# Nanobody replacements against ribosomal protein L4

The target was L4, a protein of the 50S ribosomal subunit of Staphylococcus aureus. The modelled site combined helix, strand and loop residues, many of them hydrophobic and several charged.

Target sequence used: KMRRLALRSALSFKVQENGLTVVDAFNFEAPKTKELKNVLSTLEQPKKVLVVTENEDVNVELSARNIPGVQVTTAKGLNVLDITNADSLVITEAAANKVEEVLG

Starting nanobody (VHH): QVQLVETGGGLVQAGGSLRLSCATSGFNLNAYNGGWYRQAPGKERELVASIRFNGRTYYADSVKGRFTISRDNAKNTISLEMNSLKPDDTAVYYCNIWPFFDRRPSNWGQGTQVTVSS

A model of the two together, with the target as the first chain:
């Protein structure tokens, strides 16, 4: 779609700022806010973090709900506004694969 | 600025081994794919091996089973271990990287010469 060029540009700016990090997976069986915080802290993430999962992951979403500055979206829901508003992106490997299929 | 420095080339006899290393600087390699290419005199540059951001690898048929590509994100390096070298492997070897969401960039360094004598 026409948004592919804009999305690629937004992601390019983010990676040039060292603001894009790929992680394996969260694999939460229940909401785990402390666990999510720990993952984000070890990744040198600034205040506003956009977490990108392959598909909707209710446990990740609920884990993030109580962390100020953390927003969750899916690979399909990834958009220029959310990327631009975030200080950094944390994307799962599975989500990155899906993004690569669309943009690469 | 993105900088790529290829090292590890040299002269080796057929059947020998070399390990090429590509040091990158200026950013987090975690979100990038990487590849090793080569160009022999009078030939087009060809992809030899690549490694995705997730570790998945690809090898050209001519090197499969003999070459191993690897990455070390903590050291910002991509390496190519070359075993059972043949005279046909003689070429300048180049490293490149590109973000997983983008087309491969054409930023080429100086390369490192690998010469395999019979």

Numbering runs sequentially along each chain, not by an antibody scheme. On the target, helices supplied R8, L11, S12, V15, Q16, E93, A96, N97, V99, E100 and L103, strands supplied L20, T21, V22 and I91, and loops supplied N18 and G104.

None of these nanobodies was made or assayed, so every structure and outcome is a prediction. Each mutant was built from, and compared with, the parent sequence, meaning the best design up to that point. All replacements were in the binder.

## 1. F101->R

With F101->R in CDR3, the mutant ranked far lower than the parent sequence. The phenylalanine had rested against target R8, L11, S12, V15 and L103, whereas the arginine mutant could not be placed reliably. A positive charge probably suited neither this largely hydrophobic patch nor the nearby target R8.

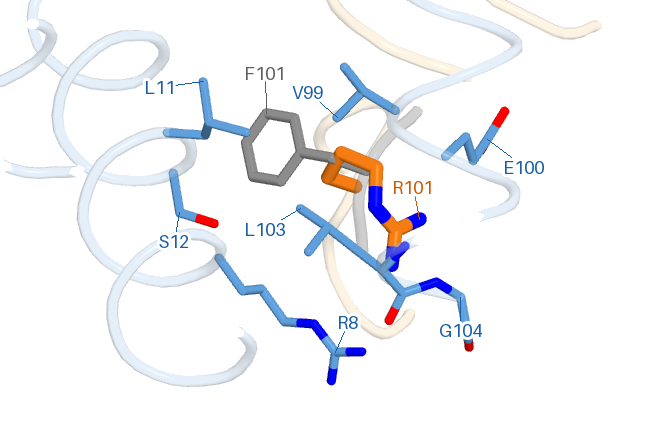
Binder F101->R is shown with the old side chain in gray, the new one in orange, and target residues including R8, L11 and L103 in blue. These views use one predicted model apiece and draw its polar contacts as dashes; the text goes by what most predictions agree on, which may be fewer bonds.

## 2. R103->S

The CDR3 replacement R103->S left predicted affinity about the same. Neither side chain held a lasting contact with the target, which may explain why removing the charge mattered so little. The parent sequence was retained.

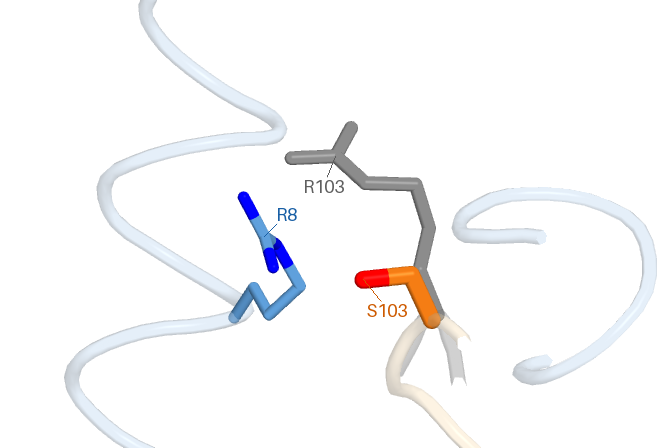
Binder R103->S is drawn with target R8.

## 3. F27->N

The CDR1 mutant F27->N scored about level with the parent sequence and was not kept. Both residues only grazed target N18, so the large aromatic ring apparently contributed little to the interface.

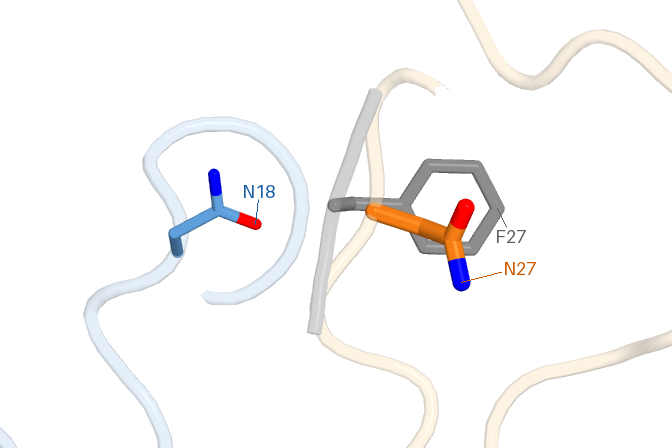
Binder F27->N appears with target N18.

## 4. N30->T, F100->H and D102->E

Combining N30->T in CDR1 with F100->H and D102->E in CDR3 gave a much poorer predicted binder. Binder N30 had hydrogen-bonded to the backbone of target V22, binder F100 had packed against target V22, I91, A96 and V99, and binder D102 had formed a salt bridge with target R8.

No dependable complex emerged for the mutant. A polar histidine among hydrophobic side chains was a plausible cause, but the replacements were not separated.

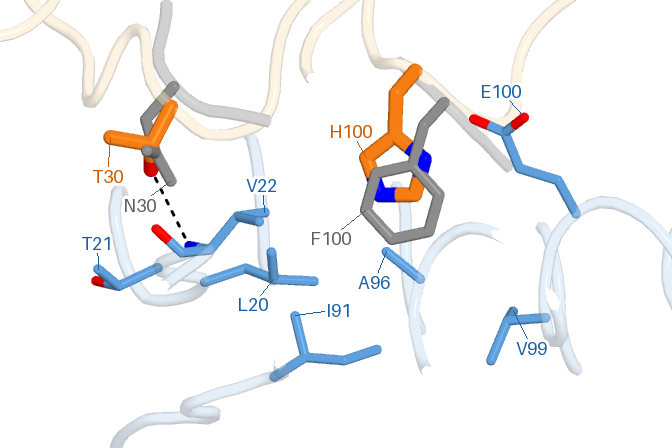
Binder F100->H and N30->T are shown with target residues including V22, I91, A96 and V99.

## 5. G26->D, N30->S and F53->H

Together, G26->D and N30->S in CDR1 and F53->H in CDR2 had a roughly neutral predicted effect, and none was carried forward. Binder D26 made a backbone hydrogen bond to target N18, which glycine had only brushed, and binder S30 preserved the contacts with target V22.

Binder F53 had lain against target V22, E93, A96 and N97. Histidine still packed against target A96 and hydrogen-bonded to target E93, N97 and E100, while binder D102 stopped packing against target R8. New polar bonds may have offset the lost packing.

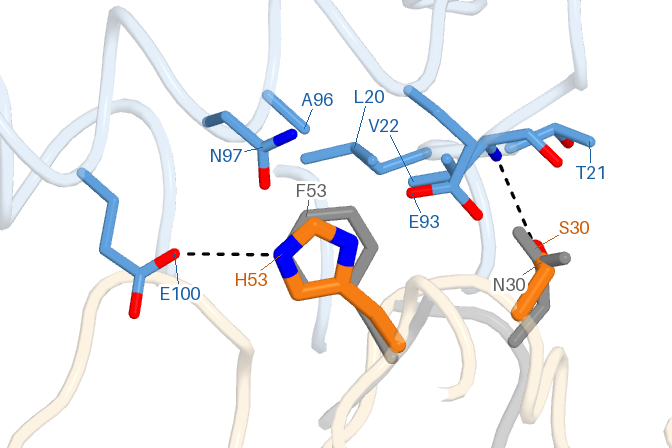
Binder F53->H and N30->S appear with target residues including V22, E93, N97 and E100.

## 6. N54->T

Predicted affinity hardly moved with N54->T in CDR2, so the parent sequence stood. Threonine kept the packing against target E93 but gave up the hydrogen bond to target N97. That bond seemed dispensable, as surface hydrogen bonds often are when water can substitute.

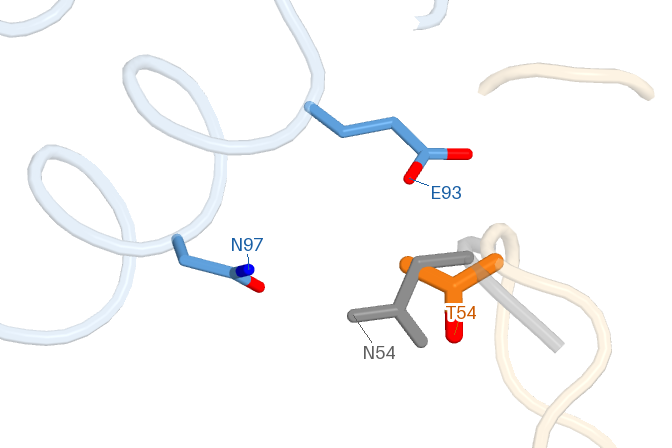
Binder N54->T is drawn with target E93 and N97.

## 7. N28->K, N54->L and R103->G

The mutant carrying N28->K, N54->L and R103->G, one in each CDR, scored below the parent sequence. Binder position 28 lost its backbone hydrogen bond to target N18 and merely skimmed target T21. Binder L54 packed against target E93 and N97 without asparagine's hydrogen bond, and binder position 103 still had no stable partner.

Elsewhere, binder N33 and F100 gained contacts with target E100, but binder N30 lost its packing against target V22 and binder D102 its salt bridge to target R8. No single replacement could be blamed.

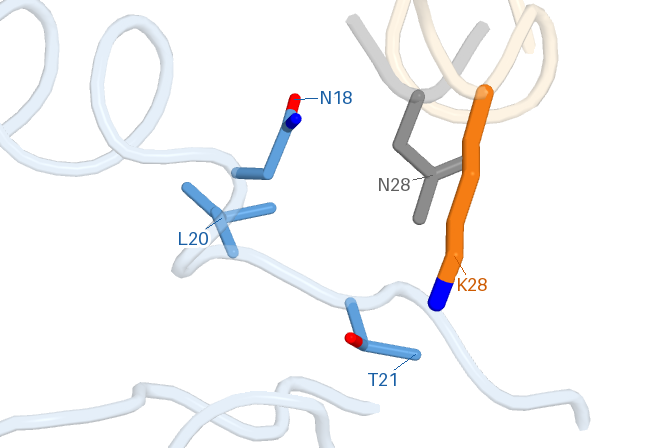
Binder N28->K is shown with target N18, L20 and T21.

## 8. F53->L

Predicted affinity fell with F53->L in CDR2. The ring had spanned target V22, E93, A96 and N97, of which leucine reached only E93, and a new hydrogen bond from binder N33 to target E100 did not compensate. Since histidine had been tolerated in mutant 5, a flat ring probably mattered more here than hydrophobicity alone.

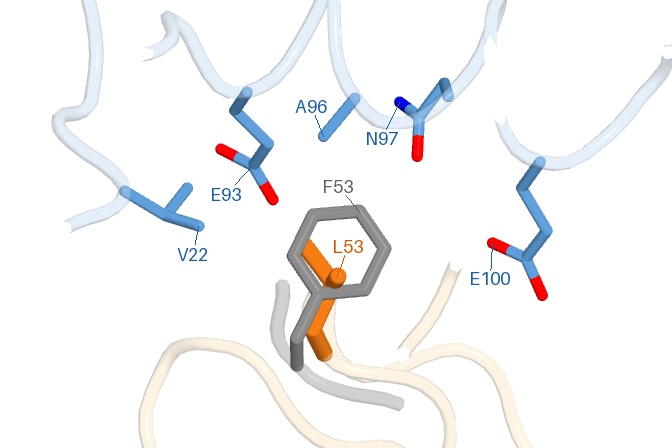
Binder F53->L appears with target V22, E93, A96, N97 and E100.

## 9. G26->W, F53->L and F100->Y

The predicted effect of G26->W, F53->L and F100->Y, spread across the CDRs, was strongly negative. Binder G26 had scarcely met target N18, while both phenylalanines had packed around target V22 and A96. The mutant had no trustworthy binding arrangement.

F53->L alone had cost less, suggesting further harm from the bulky tryptophan, from tyrosine's hydroxyl in a hydrophobic patch, or from both.

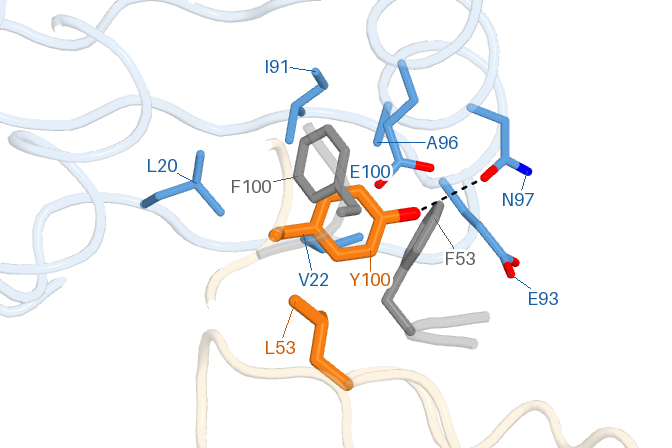
Binder F100->Y and F53->L are drawn with target residues including V22, I91, E93 and A96.

## 10. F27->N, A31->P and R103->S

With F27->N and A31->P in CDR1 and R103->S in CDR3, the mutant ranked higher and became the parent sequence. Binder A31 had made only glancing contact with target L20 and V22, whereas proline packed against target V15. Binder N27 and S103 just brushed target N18 and G104, respectively.

Proline offers a nonpolar ring and restricts the backbone, either of which might have helped. The other replacements had each been neutral, but A31->P was never tried alone, so the gain belonged to the combination.

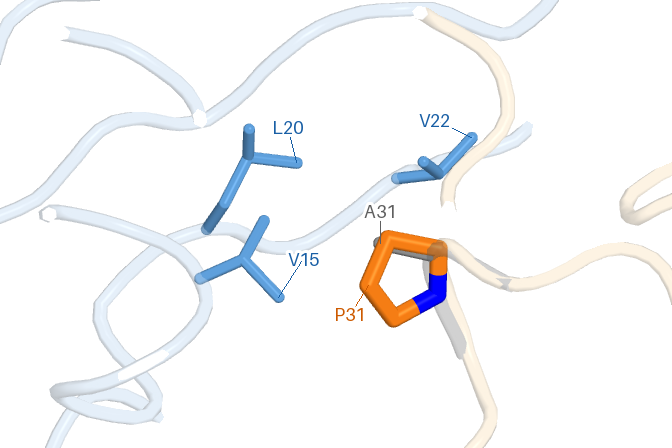
Binder A31->P is shown with target V15, L20 and V22.

## 11. P105->A

P105->A in CDR3 produced a better predicted binder and was carried forward. Neither residue engaged the target consistently, and binder F101 lost its packing against target R8, so the contacts did not explain the gain. Removing proline may have let the loop settle differently.

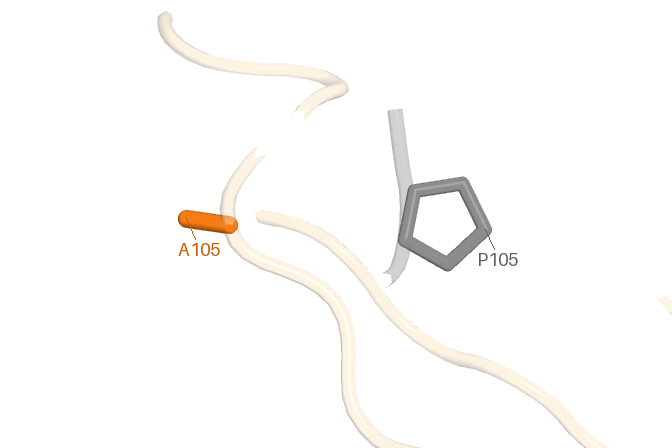
Binder P105->A is shown with the old binder laid onto the new pose and no target residue near enough to draw.

## 12. N30->R

The CDR1 mutant N30->R ranked about even with the parent sequence and was not adopted. Asparagine had packed against target T21 and V22 and hydrogen-bonded to the latter's backbone. Arginine retained only the packing against target V22 but added salt bridges to target D24 and E93. Other contacts also shifted, and the gains and losses apparently cancelled.

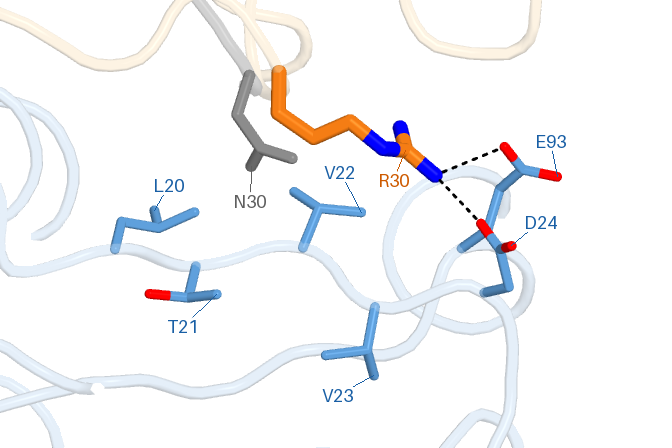
Binder N30->R appears with target residues including T21, V22, D24 and E93.

## 13. F101->S

F101->S in CDR3 scored below the parent sequence. The ring had covered target L11, S12, V15, L20 and L103, of which serine kept only L11, although binder P31 gained packing against target V15. Taken with the arginine mutant, this suggested that the patch needed a side chain both large and nonpolar.

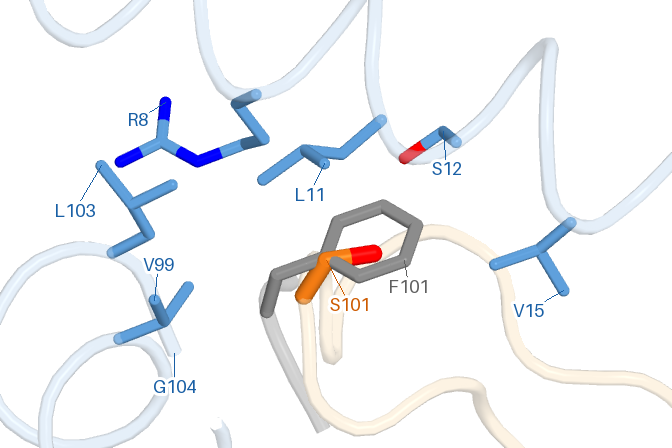
Binder F101->S is drawn with target residues including L11, S12, V15 and L103.

## 14. F53->G

The CDR2 replacement F53->G had a negative predicted effect. Packing against target V22, A96 and N97 gave way to a faint touch on target E93. Binder R52 also lost a hydrogen bond to target N97, and binder P31 shifted from target L20 to V15. As with leucine, the missing ring was the likely cause.

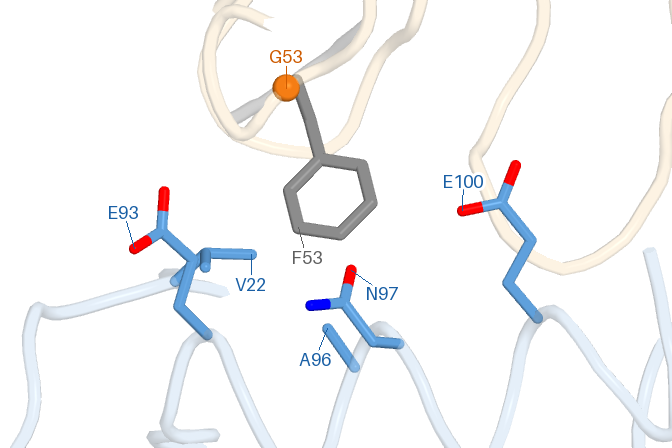
Binder F53->G is shown with target V22, E93, A96, N97 and E100.

## 15. N28->L

Predicted affinity rose with N28->L in CDR1, and this mutant became the parent sequence. Leucine preserved the backbone hydrogen bond to target N18 and added packing against that residue. Binder G26 gained its own backbone bond to target N18, while binder R52 lost its bond to target N97.

A closer fit around target N18 probably accounted for the gain. A backbone bond can survive a change of side chain, although this one had been lost in the lysine-bearing mutant 7.

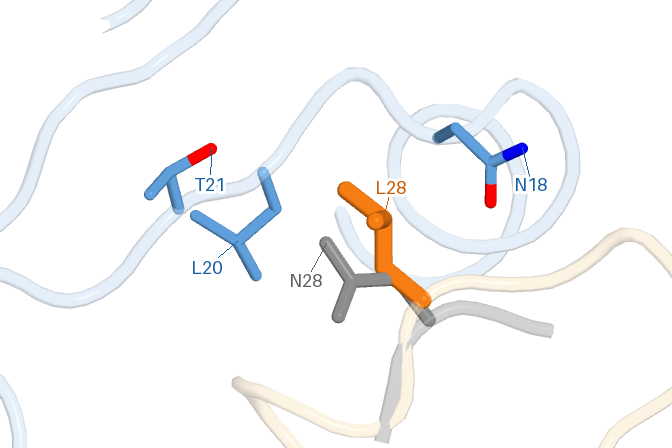
Binder N28->L appears with target N18, L20 and T21.

## 16. Y32->F

With Y32->F in CDR1, the mutant scored far below the parent sequence. Both rings packed against target V15, so that contact did not explain the drop. However, binder G26 and L28 lost their backbone bonds to target N18, and binder N30 stopped packing against target T21, while binder S103 gained a bond to the backbone of target G104. The tyrosine hydroxyl may have helped indirectly by holding CDR1 in shape.

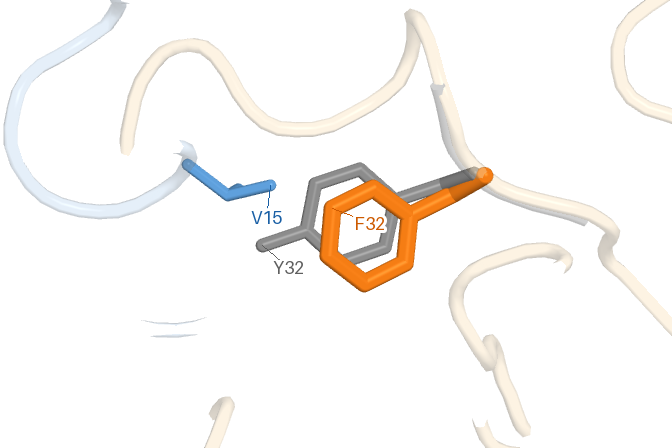
Binder Y32->F is drawn with target V15.

## 17. F100->S

Predicted affinity fell steeply with F100->S in CDR3. Phenylalanine had nestled among target L20, V22, I91, A96, V99 and E100, and without it the complex could not be modelled with confidence. Small, polar serine presumably left this hydrophobic surface between strands and helix uncovered.

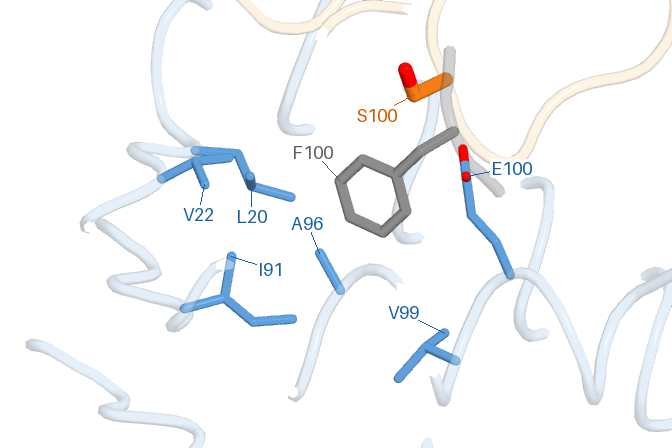
Binder F100->S is shown with target L20, V22, I91, A96, V99 and E100.

## The final design and what this target wants

Mutant 15 was the best design overall. It carried F27->N, N28->L, A31->P, R103->S and P105->A, ranked far higher than the starting nanobody, and had a confidently predicted interface.

Final sequence: QVQLVETGGGLVQAGGSLRLSCATSGNLLNPYNGGWYRQAPGKERELVASIRFNGRTYYADSVKGRFTISRDNAKNTISLEMNSLKPDDTAVYYCNIWPFFDSRASNWGQGTQVTVSS

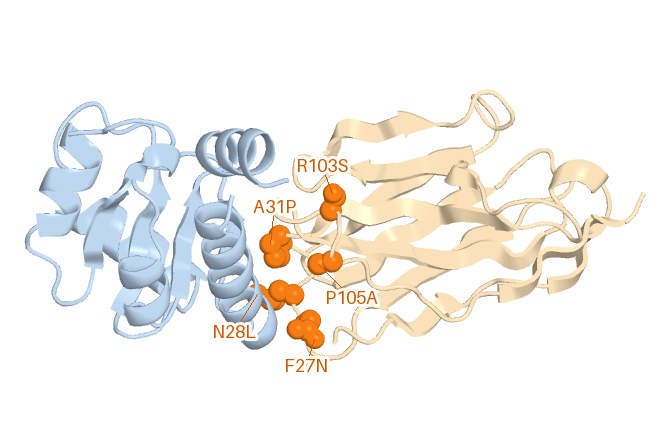
The whole final complex is shown with the target in pale blue, the binder in pale orange, and side chains that differ from the start as orange spheres.

The predictions favored large nonpolar rings in CDR3, with binder F100 over target L20, V22, I91, A96 and V99, and binder F101 over target L11, V15 and L103. They also favored a ring at binder position 53, beside target A96 and N97, where histidine was tolerated in a combined mutant.

In the binder's CDR1, they favored tyrosine at 32, leucine at 28 with backbone bonds to target N18, and the combination that included proline at 31. Alanine was preferred to proline at binder position 105, despite having no stable target contact. Binder N33 and R52 supplied polar contacts to target E100 but were never varied, while binder positions 27, 30, 54 and 103 each accepted a single replacement with little predicted effect.

The predictions argued against small or charged residues in place of the CDR3 phenylalanines, against losing the ring at binder position 53, and against removing the hydroxyl of binder Y32. Extra hydrogen bonds and salt bridges brought no clear predicted benefit in mutants 5 and 12, where they came at the expense of existing packing.